Q: What is the target here, and what is the binder?

A: The target is the C-terminal domain of the DNA polymerase III beta sliding clamp from Cyanophyceae, part of the ring that holds the polymerase on DNA. The binder is a nanobody. Every effect on binding discussed here comes from a structure prediction model, as do the structures themselves; none is a laboratory measurement.

Q: These are the two starting sequences, with residues numbered sequentially along each chain.
Target: MIPKQSETSFSIDRLCLLSAIERVALLSAKESRMVKISIGQKNLTVSTEGKDIGSGKESVEIESLEGEPMDLAFNIKYLTDILRTTGSSKVCFLANKPLSPVIVRPDGAEKTIFLVVPMQPRA
Starting nanobody: QVQLVESGGGLVQAGGSLRLSCAVSGRTLSNYNIGWFRQAPGKEREFVAGILGGRGLAYVADSAKGRFTISRDNAKNSVYLQMDSLKPEDTALYYCAADRARAFRIDLDSGSYAYWGQGTQVTVSS

Structure prediction before any mutation:
Amino acid sequence: MIPKQSETSFSIDRLCLLSAIERVALLSAKESRMVKISIGQKNLTVSTEGKDIGSGKESVEIESLEGEPMDLAFNIKYLTDILRTTGSSKVCFLANKPLSPVIVRPDGAEKTIFLVVPMQPRA
Amino acid sequence: QVQLVESGGGLVQAGGSLRLSCAVSGRTLSNYNIGWFRQAPGKEREFVAGILGGRGLAYVADSAKGRFTISRDNAKNSVYLQMDSLKPEDTALYYCAADRARAFRIDLDSGSYAYWGQGTQVTVSS
Repeated sequence: MIPKQSETSFSIDRLCLLSAIERVALLSAKESRMVKISIGQKNLTVSTEGKDIGSGKESVEIESLEGEPMDLAFNIKYLTDILRTTGSSKVCFLANKPLSPVIVRPDGAEKTIFLVVPMQPRA
Repeated sequence: QVQLVESGGGLVQAGGSLRLSCAVSGRTLSNYNIGWFRQAPGKEREFVAGILGGRGLAYVADSAKGRFTISRDNAKNSVYLQMDSLKPEDTALYYCAADRARAFRIDLDSGSYAYWGQGTQVTVSS
């Protein structure tokens, strides 16, 4: 089954992703509001726009990648708020078009889903 | 008080389509998240689709993904559930439910919704 042309989905350990975002944001020192997520086949890379410091960049393993690798950017607070709110060990991301809403679904029998709109990344 | 009235249910052959409507009165629809739930006899209510307040980001449950579409028309204060490729297992009493809008979040649990309609029956024959 081939996913729709713009669909990309993957599962990731919630706390690993949250911790990576927090560490990268802390290393940026400036008040960056955006985190970049570069999704690959077996990992994603978390980074920010902090230019004055050794760039905070972390790789986190992902599972079950379907669709094409892609790059997304999110408001740090919105994404970390979502990751802190759910209690599940893993979350599934479903992204369609680069600027369309992304679904974040807790793995398992979670009774809530989250929708977050990606930011437009800067060149 | 928010009042919800469902309509559009009926009997349809498998593979057919129905469009359910949820008319909202008493309050402005854009301030509410709306969920569609369904309940077959002897079963718990289950989430079918939901739409956030405001501009209406939407989510459809996995069992209905690709077959059902939820939309809103704030000018008519109404939410719609377009149901295509209907199957006998879609047979149920369908309810719309409302709760105050919350950013980013659609609740799949029926207990999170404060207001409910009376339901409209959908019956899909083989």
Where does the nanobody sit?

A: In the model, it covers a mostly nonpolar patch of the target: strand residues I103 and I113 to V116, with P101 nearby and Y78 and I82 on a neighbouring helix. Charge comes from the target's R105 and K111. The nanobody's CDR3 runs alongside the target's K111 to L115 segment, with backbone H-bonds from F104, I106 and L108. Its CDR2 adds L52, L57 and Y59, which pack on the nonpolar strands. The starting nanobody is the first working design.

Q: Take F104D, in CDR3. Is it a favourable mutation for predicted binding?

A: No, unfavourable; predicted binding is worse. F104 packs on the target's Y78, and its backbone H-bonds to L115. D104 keeps the backbone bond but loses the packing, probably because a small, charged side chain is a poor substitute for an aromatic ring here. The working design keeps F104.

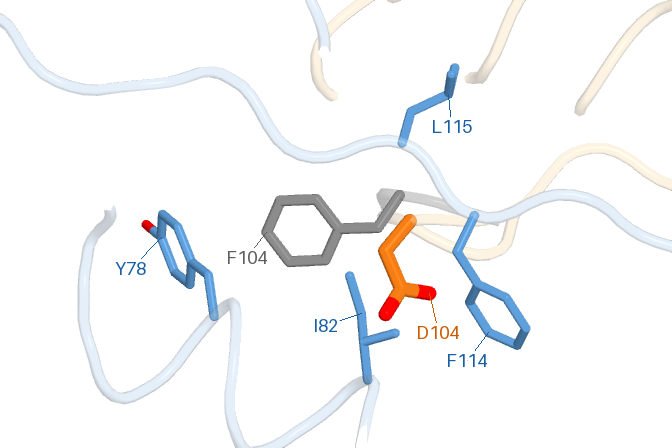
F104D in close-up, with the old side chain in gray, the new one in orange and the target's Y78, I82, F114 and L115 in blue. Only one of the repeated predictions is pictured each time, with dashes for its possible hydrogen bonds; the text goes by what most predictions agree on, which may be fewer bonds.

Q: Next is I106R, in the middle of CDR3. Does it improve predicted binding?

A: No, it makes predicted binding far worse. I106 packs on the target's I113 and L115 while its backbone H-bonds to I113. With R106, the model no longer places the nanobody with any confidence, so there are no new contacts to read. A likely reason is that a long, charged side chain fits badly against two nonpolar residues. I106 stays.

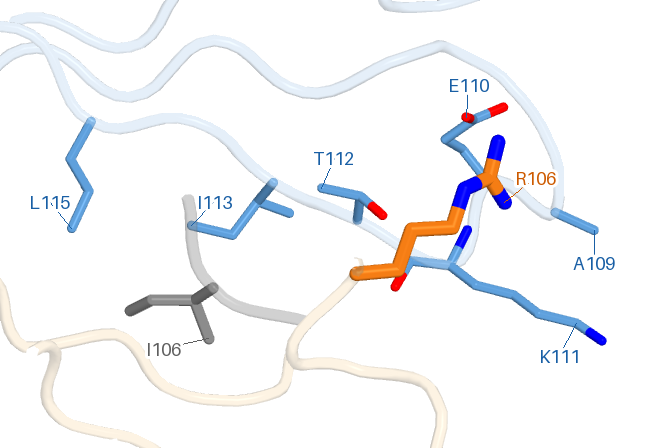
I106R laid onto the earlier design's pose, with the target's A109, E110, K111, T112, I113 and L115.

Q: Now a double mutation late in CDR3, D109V with G111E. In predicted binding, is this design an improvement or a regression?

A: An improvement, and a plain one. D109 makes only marginal contact with the target's K111, whereas V109 packs against it, perhaps through the nonpolar part of the lysine chain. The nanobody's own residue 111 has no steady target contact as glycine or as glutamate. The two mutations are not separated, so neither earns the credit alone. Both V109 and E111 enter the working design.

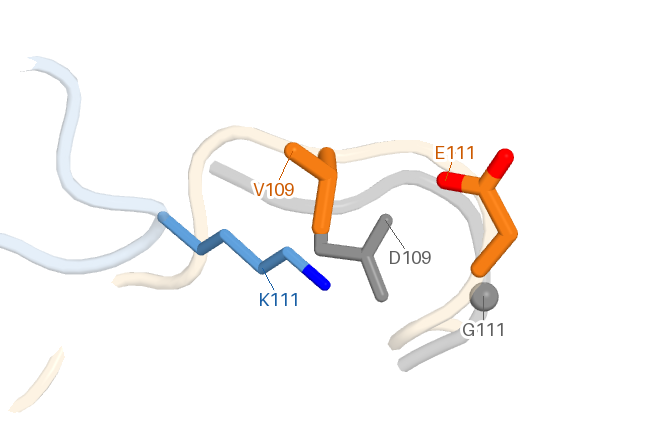
D109V and G111E in close-up, with the target's K111.

Q: Could F104R, combined with V109Y, weaken the predicted interaction?

A: Yes, the model expects it to be far weaker. F104 now packs on both Y78 and I82 of the target. R104 keeps Y78 and the backbone H-bond to L115 but loses I82, plausibly because a charged chain suits this nonpolar corner less well. Y109 still packs on the target's K111, while the nanobody's L108 loses its packing on T112. The pair can't be split into separate effects, and the working design keeps F104 and V109.

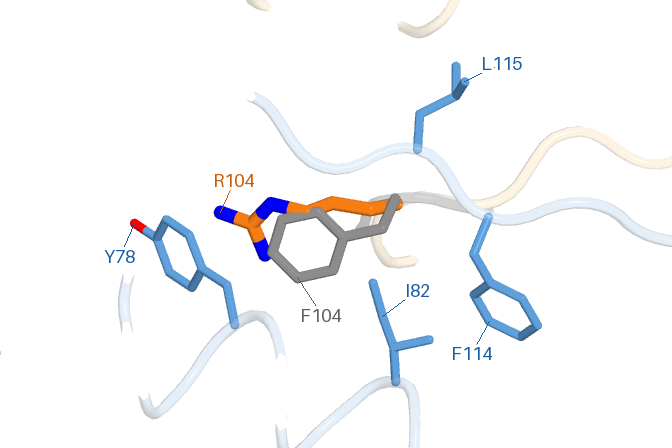
F104R in close-up, with the target's Y78, I82, F114 and L115.

Q: Moving to CDR2, does L57K, made together with V109I in CDR3, impair predicted binding?

A: Yes, it is heavily impaired in the model. L57 packs on the target's P101, L115 and V117; K57 loses L115. A charged lysine is probably a poor match for that nonpolar surface. I109 packs on the target's K111 much as V109 does, and a salt bridge between the nanobody's K65 and the target's E7 disappears. The contacts cast more suspicion on L57K, but the test doesn't isolate it. L57 and V109 remain.

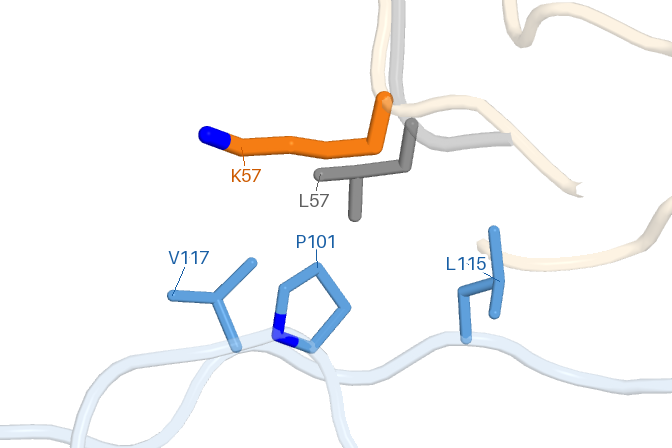
L57K in close-up, with the target's P101, L115 and V117.

Q: Y59N is also in CDR2. Is it a favourable mutation for predicted binding?

A: No, unfavourable; the model ranks it worse. Y59 packs on the target's I103 and I113 and H-bonds to its R105. N59 keeps only the I113 packing, probably because it is smaller and has no aromatic ring. The K65 salt bridge with the target's E7 and the packing of I106 on I113 are lost too. Y59 stays.

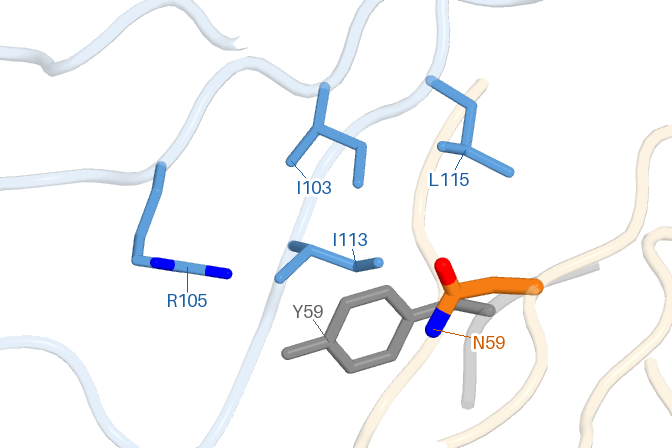
Y59N in close-up, with the target's I103, R105, I113 and L115.

Q: Back in CDR3, does I106L improve predicted binding?

A: Yes, it is predicted to be better. L106 keeps both the backbone H-bond and the packing on the target's I113, though I106's packing on L115 is gone, as is L108's on T112. The contacts therefore don't explain the gain; they show only that one nonpolar side chain has replaced another of the same size. L106 joins the working design.

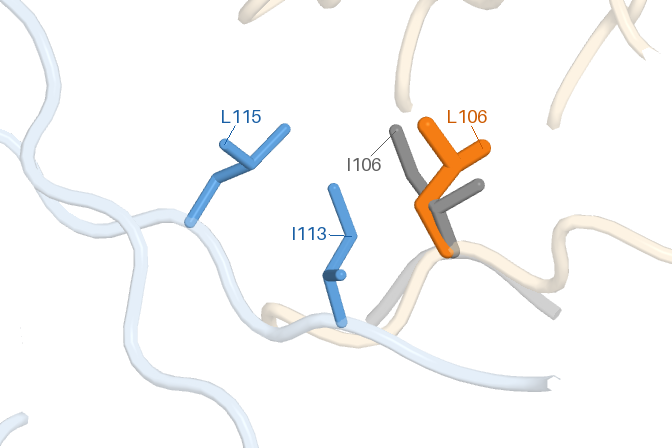
I106L in close-up, with the target's I113 and L115.

Q: What about Y59R: in predicted binding, is it an improvement or a regression?

A: A regression, and a large one. R59 still packs on the target's I103 and I113 but loses the contact Y59 makes with L115. It also brings a positive charge towards a site that already contains the target's R105, so repulsion may contribute. The working design keeps Y59.

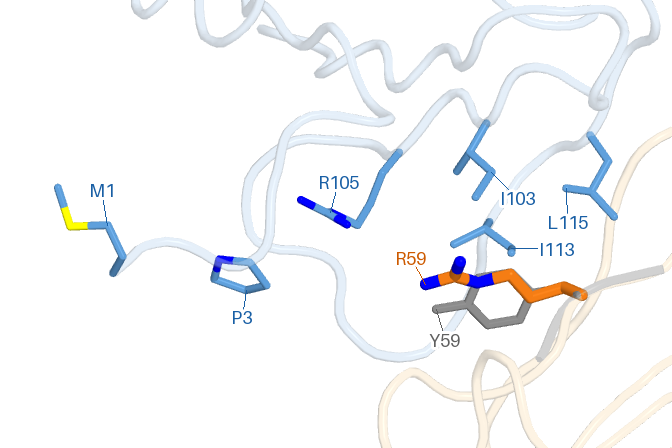
Y59R in close-up, with the target's M1, P3, I103, R105, I113 and L115.

Q: Could L57F in CDR2, together with L108Y in CDR3, weaken the predicted interaction?

A: Yes, the model has it much weaker. F57 packs on the target's P101 and L115 but loses V116 and V117. Y108 keeps the backbone H-bond to K111 and the packing on K111 and I113, and adds T112. Yet the whole pose shifts, and F104 leaves Y78 and I82 for L115, even as D62 gains a salt bridge with the target's R105. The larger rings may not fit the original arrangement, but which one matters is unresolved. Both leucines stay.

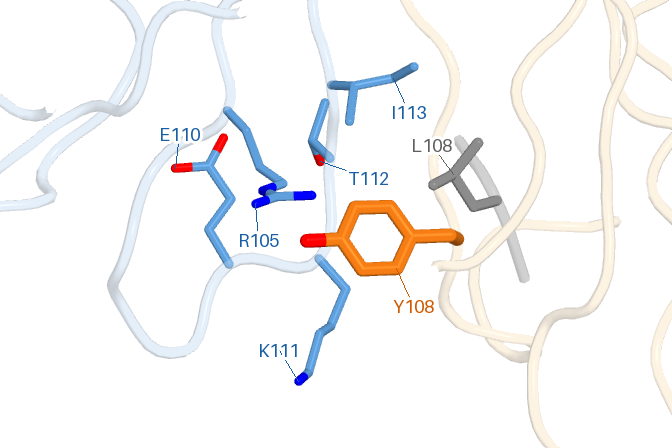
L108Y in close-up, with the target's R105, E110, K111, T112 and I113.

Q: And L108P on its own: does it impair predicted binding?

A: Yes, severely, according to the model. L108's backbone H-bonds to the target's K111, and its side chain packs on K111 and I113. P108 keeps only the K111 packing, although D107 gains packing on T112. Proline's ring limits backbone hydrogen bonding, which probably explains the lost bond. L108 stays.

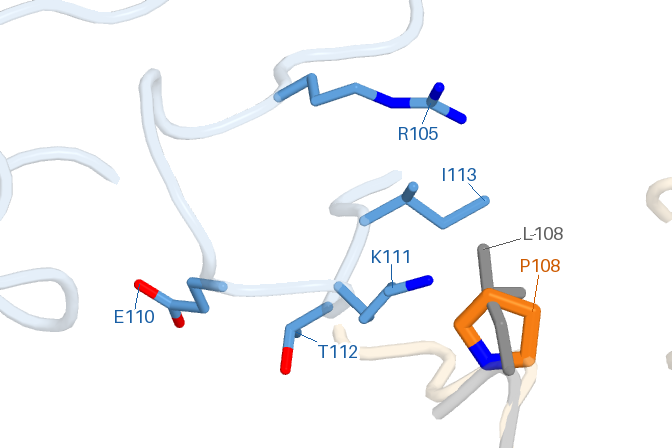
L108P in close-up, with the target's R105, E110, K111, T112 and I113.

Q: Is D107E, one position earlier, favourable for predicted binding?

A: Neutral, neither favourable nor harmful in the model. D107 H-bonds to the target's T112; E107 does the same and also packs on it. Glutamate carries the same charge on a slightly longer chain, which may be why little changes. The working design keeps D107.

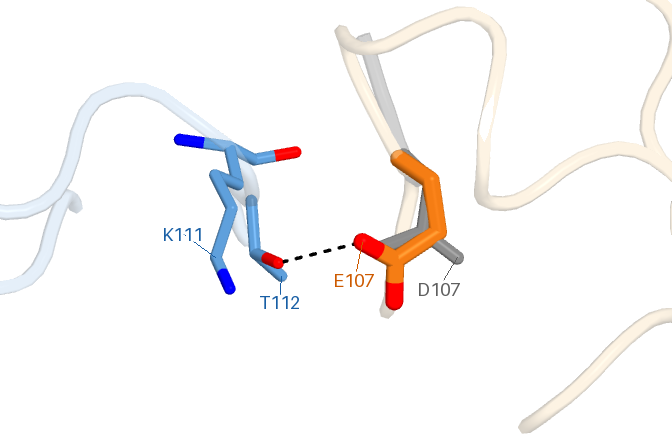
D107E in close-up, with the target's K111 and T112.

Q: Does D107S improve predicted binding?

A: No, it makes predicted binding worse. S107 loses the H-bond to the target's T112 and only grazes T112 and K111. Serine is shorter and uncharged, so it probably can't replace the acid here. D107 stays.

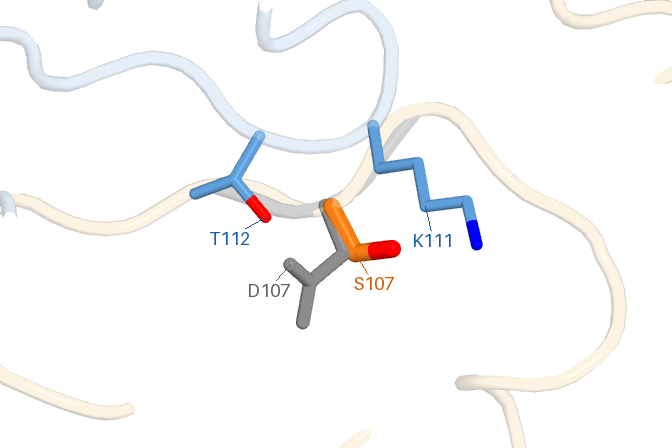
D107S in close-up, with the target's K111 and T112.

Q: R55Y is in CDR2. Is it an improvement or a regression in predicted binding?

A: Neither; it is predicted to perform on par. Neither R55 nor Y55 has a steady contact with the target, which fits the lack of effect. The working design keeps R55.

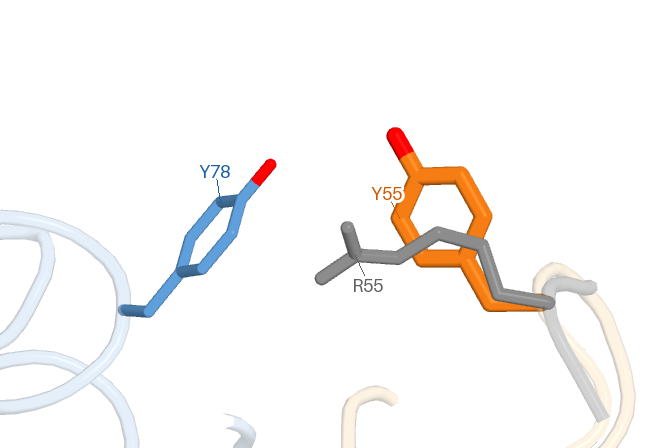
R55Y in close-up, with the target's Y78.

Q: Could F104I with L106Y, both in CDR3, weaken the predicted interaction?

A: Yes, it is predicted to be far weaker. F104 packs on the target's Y78 and I82, L106 packs on I113, and both make backbone H-bonds. With I104 and Y106, the model finds no dependable placement. Changing the size and shape of two neighbouring contact residues may be too disruptive, but the blame can't be divided. F104 and L106 stay.

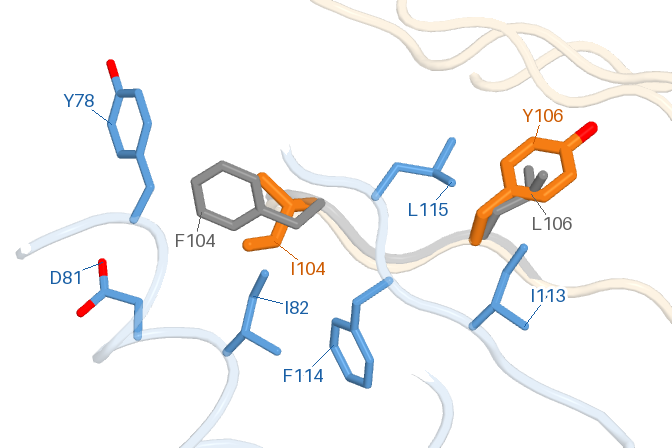
F104I and L106Y in close-up, with the target's Y78, D81, I82, I113, F114 and L115.

Q: Does A103P with V109D, again in CDR3, impair predicted binding?

A: No, it improves predicted binding. P103 gives up a marginal contact with the target's F114, while D109 packs on K111 as V109 does. Aspartate's charge is opposite to lysine's, but the contacts don't show that this drives the gain, and the two mutations aren't separated. P103 and D109 enter the working design.

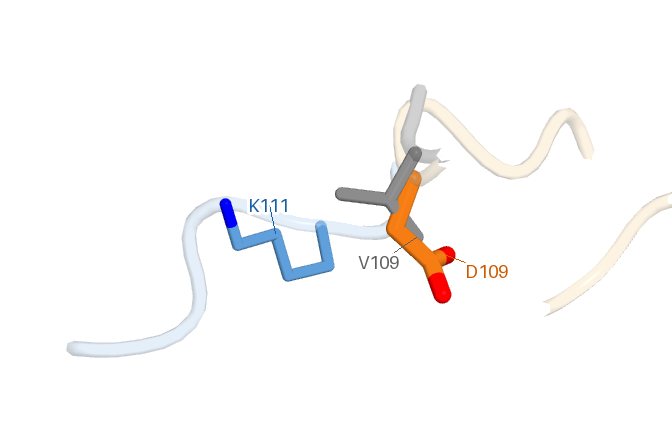
V109D in close-up, with the target's K111.

Q: Which design is the overall best, then?

A: It is this last one, which carries A103P, I106L and G111E relative to the start; position 109 is back to aspartate. It is predicted to bind far better than the starting nanobody, with a confidently modelled interface.
Final nanobody: QVQLVESGGGLVQAGGSLRLSCAVSGRTLSNYNIGWFRQAPGKEREFVAGILGGRGLAYVADSAKGRFTISRDNAKNSVYLQMDSLKPEDTALYYCAADRARPFRLDLDSESYAYWGQGTQVTVSS

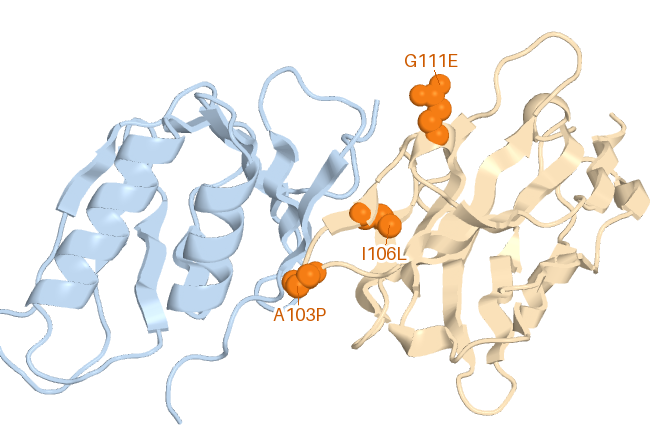
The whole final complex, with the target in pale blue, the nanobody in pale orange and the side chains that differ from the start as orange spheres.

Q: What does this target want from a binder?

A: The predictions favor a nonpolar CDR3 segment paired with the target's K111 to L115. At 104, phenylalanine reaches Y78 and I82; aspartate alone does worse, and the pairs containing arginine or isoleucine also fail. At 106, leucine is favored over isoleucine, and arginine is to be avoided. At 108, leucine supplies both packing and a backbone H-bond, which proline loses.

Between them, 107 needs an acid to H-bond with T112: aspartate and glutamate are about equal, and serine is worse. In CDR2, tyrosine at 59 suits the I103 and I113 surface better than asparagine or arginine. Leucine at 57 looks valuable too, though its replacements were only tried alongside other mutations.

Position 109, facing the target's K111, is less clear: both valine and aspartate appear in improved pairs. The benefits of P103 and E111 are equally unisolated, since neither touches the target steadily. Overall, the predictions advise against putting charge into the nonpolar patch or breaking the CDR3 backbone pairing.